Researcher: The target is an SCP2 sterol-binding domain-containing protein from Amphritea sp., with this sequence: MSDTQAMFEEMVGRFSSSAANGLDAVFQYKLDEGDAYFAAISEGDCTLGKGEHDDPSVVLLMDNQTFSEVLSGEANGMQAFMSGKIRAEGDIMLATRLETLFPVG

The starting nanobody, numbered sequentially like the target, is: EVQLVESGGGLVQPGGSLRLSCAASDYSIRFDLVGWYRQAPGKGREFVAAILDSGTTVYADSVKGRFTISRDNSKNTVYLQMNSLRAEDTAVYYCAAVNLRISSEKYWGQGTQVTVSS

A model of the two together, with the target as the first chain:
Amino acid sequence: MSDTQAMFEEMVGRFSSSAANGLDAVFQYKLDEGDAYFAAISEGDCTLGKGEHDDPSVVLLMDNQTFSEVLSGEANGMQAFMSGKIRAEGDIMLATRLETLFPVG
Amino acid sequence: EVQLVESGGGLVQPGGSLRLSCAASDYSIRFDLVGWYRQAPGKGREFVAAILDSGTTVYADSVKGRFTISRDNSKNTVYLQMNSLRAEDTAVYYCAAVNLRISSEKYWGQGTQVTVSS
């Protein structure tokens, strides 16, 4: 299991089904290095997938350090987005829910 | 084109307070995510605080407990209440905003000077 895969598994393990509140969405992550991953939310559950999903709701682009720092709480995701360290394509408003869907510890 | 207008800057003594405002020049445009940045002379632009349309806020560690960001959607305006000001808060303060329903690109204001000096 790569360090990157372990980080995505940790993120998905934090999933809050109550915050999802009926959300059906796919959050595609593309890091500068390594494999892409996606989190698929449906019916109150969240499943991690490896690679690129056929129909993601939003695509999040960032370098691996930014992802690690946001996951650990060393950096704030909304602040990283405002600073241009995270870029988003697709349903960008949906990305604003990530902090409630995958809260930092 | 849409422009953001900052106001409320000025000269204040240490320990004092100021309230900054950021408003869009076109009232029909709304911004889903608004943030404040500051730039002291000879330094890079530094994040201060941001607020979502939902009311969710985030603050830089250096201002937590002293600064409060808020929004009044009826006036399409975001405020930064700055209390317990210190000399190191001296900077030009910029607001930046994103209309997430259109793109991830930021609109920047021209800045308002805050000077904390005894």

Modeller: All structures and binding effects here are predicted by computation, not measured in a laboratory.

Researcher: What happens with V34->M, L100->M, R101->W and S104->Y in the binder?

Modeller: Predicted affinity decreases sharply. In CDR3, L100 lies against target F81, I92 and M93, and S104 against F81, while V34 and R101 only graze the target. The variant cannot be placed reliably. The added bulk may crowd the interface, but no single change can be blamed.

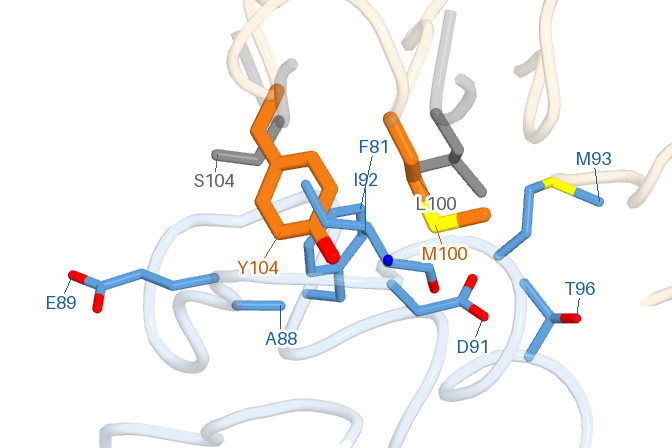
L100->M and S104->Y, overlaid on the earlier pose near target F81, I92 and M93, with old side chains gray, new ones orange and target residues blue. These views use one predicted model apiece and draw its polar contacts as dashes; the text follows the consensus of the predictions, so the two can differ.

Researcher: And L33->I alone, in CDR1?

Modeller: A large predicted loss. L33 nestles against target M78, F81 and M82, whereas I33 yields no dependable pose. Isoleucine is equally hydrophobic but branches nearer the backbone, so shape probably matters here.

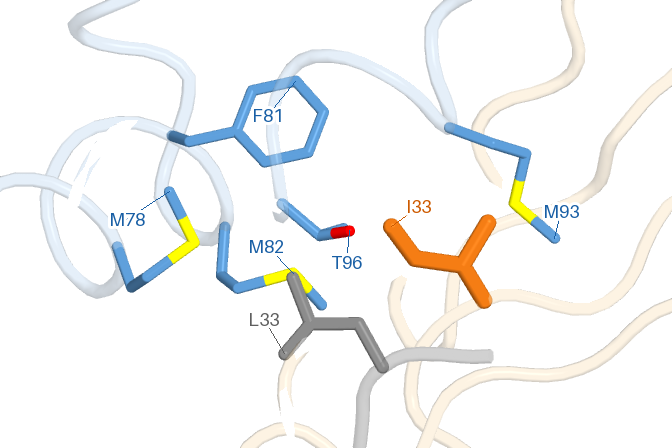
L33->I beside target M78, F81 and M82.

Researcher: How about D32->Q, V58->T, V98->W and S104->Q?

Modeller: They are predicted to improve binding, and this becomes the running best. Q32 keeps the contact with target M93. In CDR2, T58 retains M78, leaves N76 and hydrogen-bonds to Q79, which valine's side chain cannot do. The larger W98 covers M82 as well as F81, and Q104 meets I92 instead of F81. Binder K106 loses its packing against M82. The credit belongs to the group.

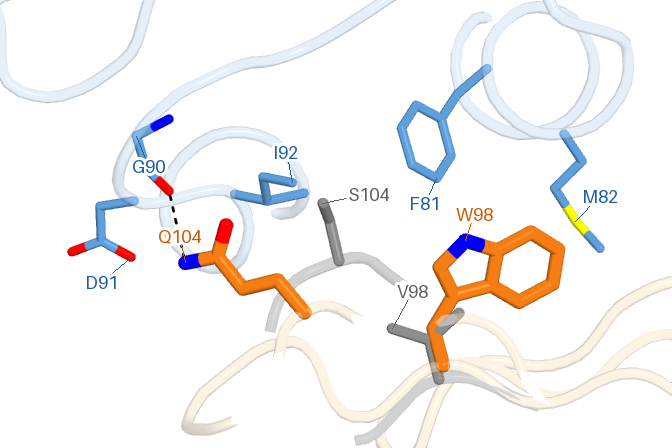
S104->Q and V98->W near target F81, M82 and I92, with the old binder overlaid on the new pose.

Researcher: With those carried forward, what does Y59->D do?

Modeller: Predicted affinity is about unchanged, so the running best stays. Y59 only brushes target Q79, and D59 makes no lasting contact, although binder T58 picks up N76. The ring seems to contribute little.

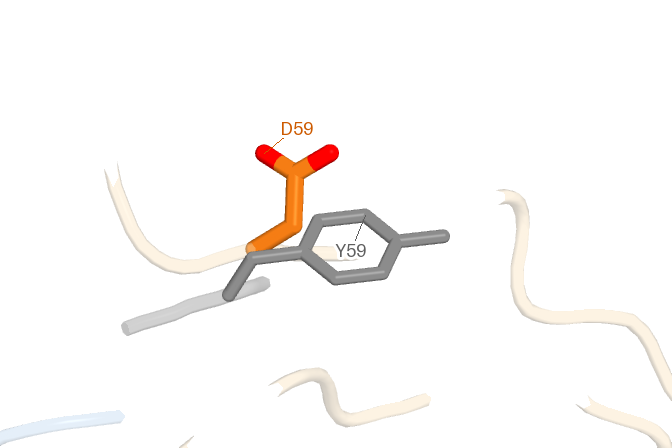
Y59->D, with no target residue near enough to draw.

Researcher: What about A50->P, T58->S, W98->G and L100->I?

Modeller: These are predicted to impair binding severely, leaving the pose uncertain. The original residues all touch the target: A50 at M82, T58 at M78 and Q79, W98 at F81 and M82, and L100 at I92 and M93. Glycine removes a broad hydrophobic surface and proline may strain the strand, but their effects are not separated.

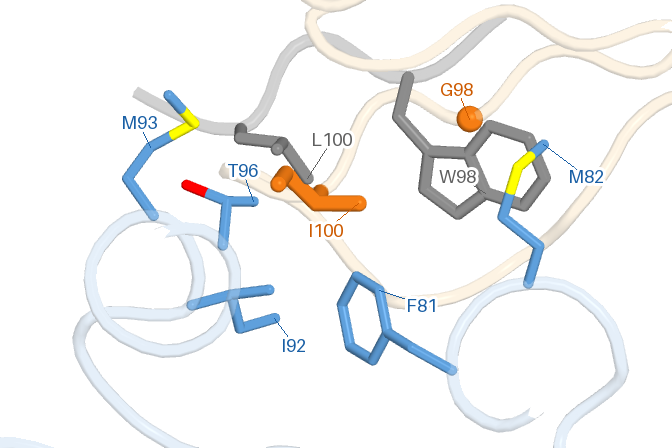
L100->I and W98->G near target F81, M82, I92 and M93.

Researcher: Suppose the changes are L33->R, A50->T, L100->G and R101->L.

Modeller: Predicted affinity falls steeply, and no credible complex emerges. Arginine brings a charge where L33 meets target M78, F81 and M82, and glycine removes the side chain facing I92 and M93. Either could be costly, as could disturbing A50 against M82 or R101 against M93.

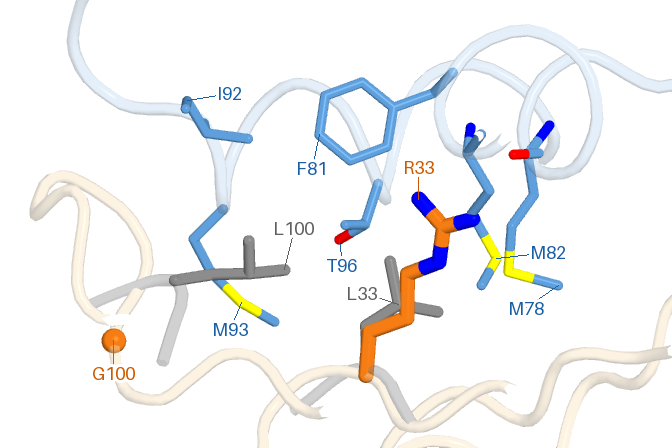
L33->R and L100->G, overlaid on the earlier pose near target M78, F81, M82 and M93.

Researcher: How do S28->N, Q32->D, W98->V and K106->P fare?

Modeller: They give a predicted loss. D32 still meets target M93, and neither N28 nor P106 holds a contact. V98 only skims M82, where tryptophan covered both it and F81, and binder Y37, F47 and A50 also lose their packing on M82. New hydrogen bonds from T58 and Q104 apparently do not make up for exposing that methionine.

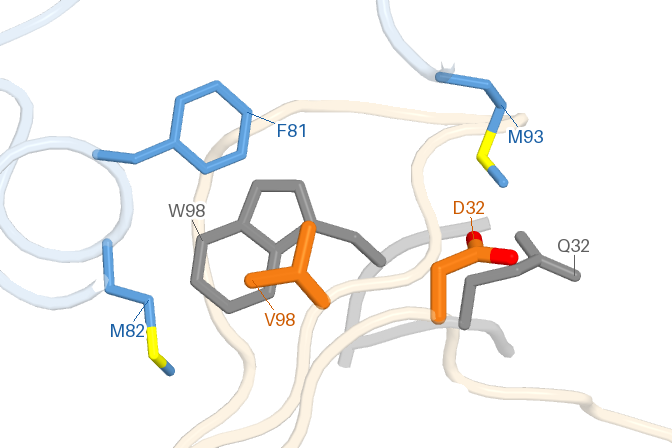
W98->V and Q32->D near target F81, M82 and M93.

Researcher: What does L100->P do by itself?

Modeller: Predicted binding is essentially the same, and the change is not kept. P100 holds target M93 but lets go of I92. Binder L33 trades M78 for M93, and F47 gains S83. This loop position seems to tolerate a compact nonpolar ring.

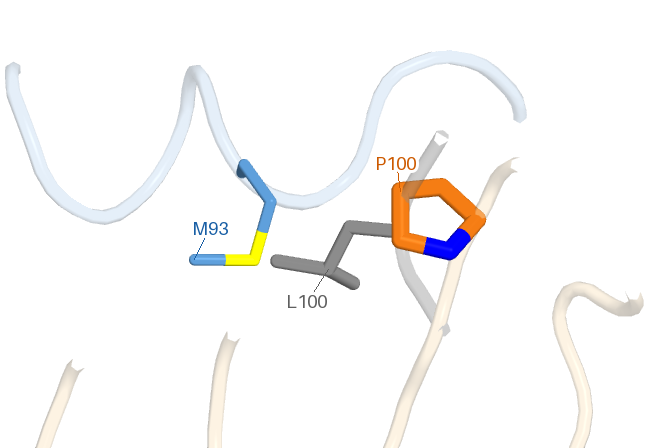
L100->P beside target M93, with the old binder overlaid on the new pose.

Researcher: And L33->Y, L52->F, L100->F and R101->Y together?

Modeller: The predicted loss is large, with no trustworthy pose. The three leucines cover target M78, F81, M82, I92, M93 and T96, and R101 adds to the contact with M93. Rigid aromatic rings may fit this surface poorly, though the group does not reveal which ones.

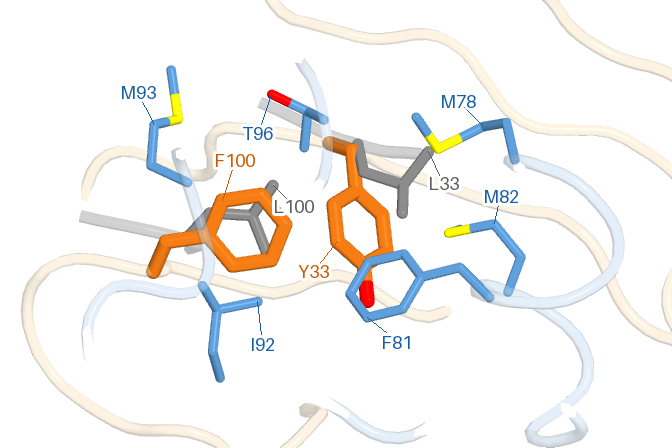
L100->F and L33->Y near target M78, F81, M82, I92 and M93.

Researcher: What about L33->G?

Modeller: Predicted affinity decreases greatly, and the binder's placement becomes unclear. Glycine leaves no side chain to fill the space against target M78, F81 and M82, which suggests that L33 anchors the interface.

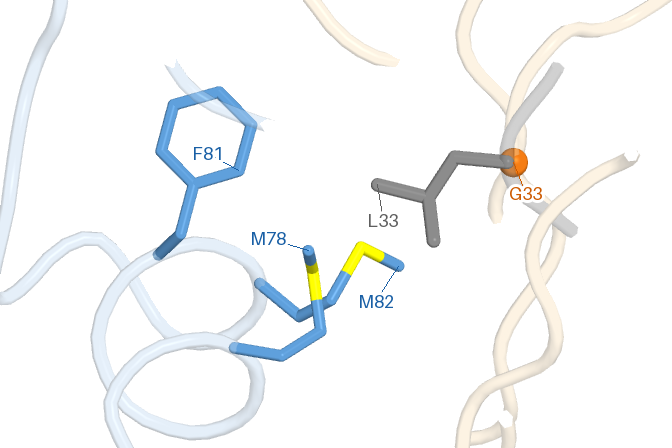
L33->G beside target M78, F81 and M82.

Researcher: And G35->L, also in CDR1?

Modeller: It is predicted to impair binding badly. G35 sits just within reach of target M82, and L35 gives no convincing pose. Glycine may leave room that the methionine or neighbouring binder residues need.

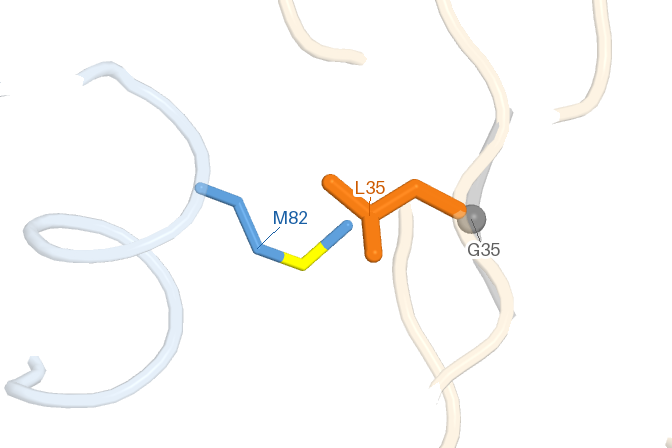
G35->L, overlaid on the earlier pose beside target M82.

Researcher: What comes of Q32->D, W98->I, N99->P and K106->P?

Modeller: A large predicted loss, without a reliable structure to inspect. Beforehand, Q32 touches target M93, W98 covers F81 and M82, K106 grazes M82 and N99 holds no contact. Removing the tryptophan ring could cost packing, and two prolines could distort CDR3.

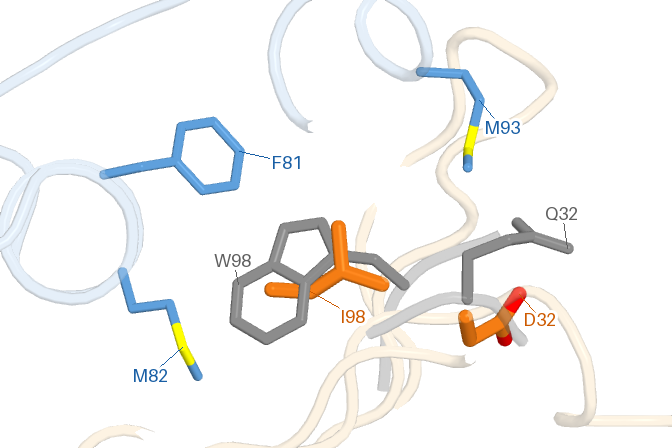
W98->I and Q32->D, overlaid on the earlier pose near target F81, M82 and M93.

Researcher: And Q32->D, W98->V, Q104->S and K106->P?

Modeller: Predicted affinity decreases, and the binder docks differently. D32 moves from target M93 to M82, while V98 leaves F81 and M82 for M93. Position 104 gives up I92 for a hydrogen bond from its backbone to T96, and P106 has no stable contact. Three changes restore starting residues, but the proline confounds any verdict on them.

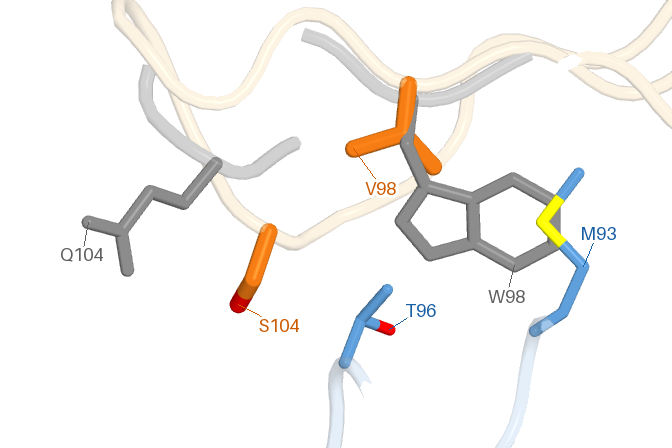
Q104->S and W98->V near target M93 and T96, with the old binder overlaid on the new pose.

Researcher: What does T56->Y do in CDR2?

Modeller: It brings a predicted gain and becomes the running best. T56 hardly reaches target M78, whereas Y56 rests against M78 and E99 and hydrogen-bonds to N76. A long ring with a polar tip appears to suit this mixed surface. Binder Q104 also gains hydrogen bonds to the backbone of F81 and I86, while W98 loses F81.

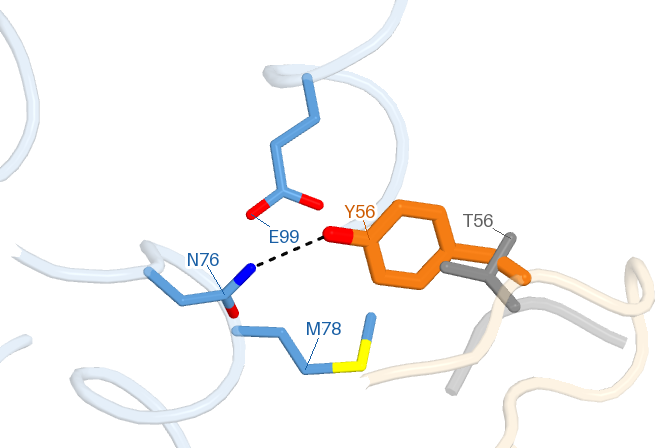
T56->Y near target N76, M78 and E99.

Researcher: With Y56 in place, how does L33->I fare?

Modeller: It is predicted to impair binding, though less drastically than before. I33 keeps only target M82, losing M78 and F81. Binder L100 and Q104 also lose F81, despite new contacts elsewhere from Y37, T58 and Q104. This supports the idea that leucine's shape helps seat the surrounding interface.

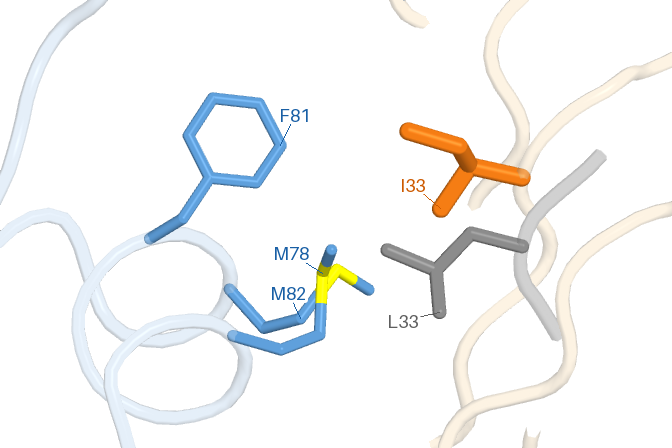
L33->I beside target M78, F81 and M82.

Researcher: What about G35->Q, L52->T, Y56->L and S103->A?

Modeller: Predicted affinity drops heavily, and the pose is unresolved. Leucine cannot supply Y56's hydrogen bond to target N76, threonine offers less surface than L52 to M78 and T96, and Q35 may crowd M82. S103 only brushes I92. Several causes are plausible.

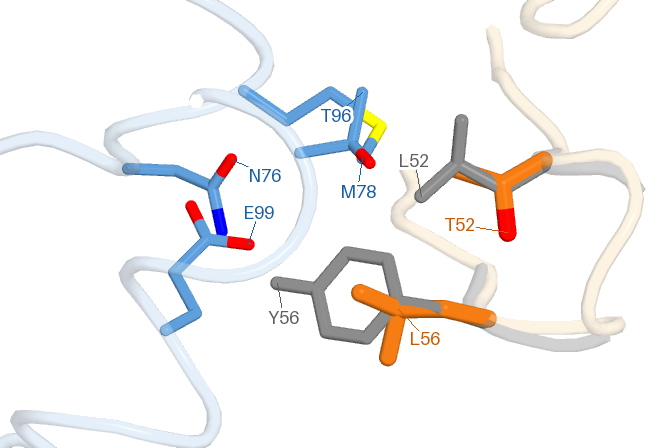
Y56->L and L52->T, overlaid on the earlier pose near target N76, M78, T96 and E99.

Researcher: And Q104->L alone?

Modeller: That is a predicted loss. Q104 now hydrogen-bonds to the target backbone at F81, I86 and A88, and lies against F81 and R87. L104 contacts only I92. Binder K106 also loses its bond to the M82 backbone, though T58 and W98 gain packing. The exposed backbone seems to favor a polar amide over a similarly sized hydrocarbon.

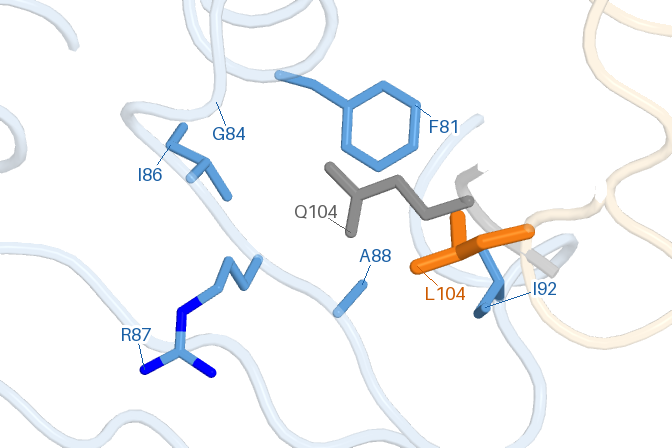
Q104->L near target F81, I86, R87, A88 and I92.

Researcher: What does E105->D do in CDR3?

Modeller: Predicted affinity increases, making this the running best. Neither residue holds a contact with the target, so the contacts do not explain the gain.

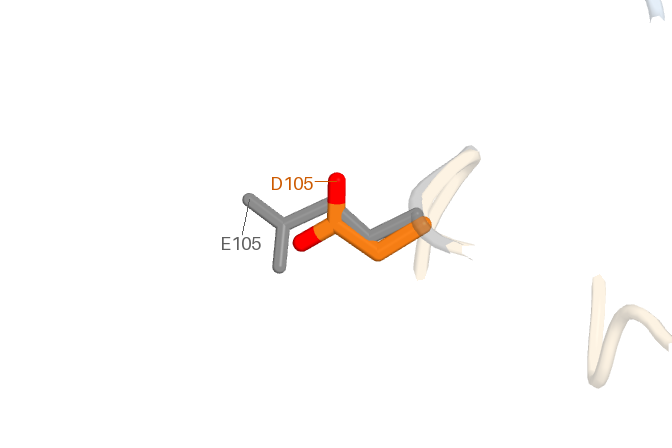
E105->D, with no target residue near enough to draw.

Researcher: With D105 kept, what about L52->F, Y56->G, I102->N and K106->S?

Modeller: They are predicted to impair binding greatly. F52 still meets target M78 and T96, but G56 loses the hydrogen bond to N76 and scarcely touches M78. S106 drops the bond to the M82 backbone, and N102 loses a faint contact with I92. The missing bonds and tyrosine ring are likely contributors, though none is isolated.

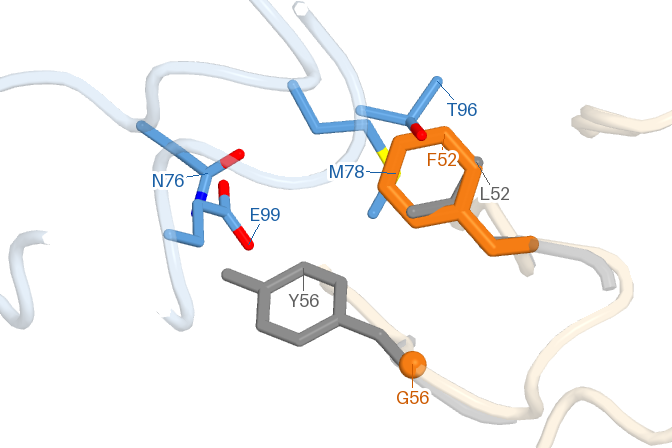
L52->F and Y56->G near target N76, M78, T96 and E99.

Researcher: Which design is best overall?

Modeller: The one carrying D32->Q, T56->Y, V58->T, V98->W, S104->Q and E105->D. It shows a large predicted gain over the start, with moderate confidence in the modelled interface. Its sequence is: EVQLVESGGGLVQPGGSLRLSCAASDYSIRFQLVGWYRQAPGKGREFVAAILDSGYTTYADSVKGRFTISRDNSKNTVYLQMNSLRAEDTAVYYCAAWNLRISQDKYWGQGTQVTVSS

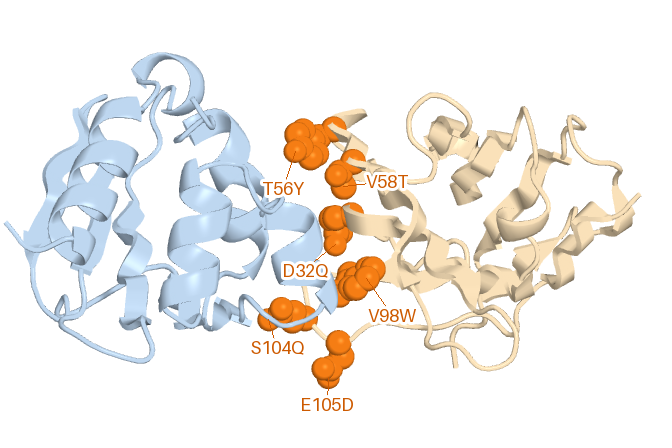
The final complex, with the target pale blue, the binder pale orange and side chains that differ from the start as orange spheres.

Researcher: What does this target want from a binder?

Modeller: The predictions favor close nonpolar packing on the target's helical M78, F81, M82, I92 and M93. Binder L33 is central, with Y37, F47, A50 and W98 surrounding M82, and L52 covering M78 and T96. L100 meets F81, I92 and M93, although proline is tolerated there.

Around that patch, they favor hydrogen-bonding side chains: Y56 for target N76, T58 for N76 and Q79, and Q104 and K106 for exposed backbone. D105 is preferred for reasons the contacts leave open. Support for Q32, T58 and W98 comes only from grouped changes.

The predictions argue against shrinking or reshaping L33, adding bulk at G35, or replacing Q104's amide with a hydrophobic side chain. More tentatively, they discourage stripping away the rings at 56 and 98, or introducing several bulky residues at once.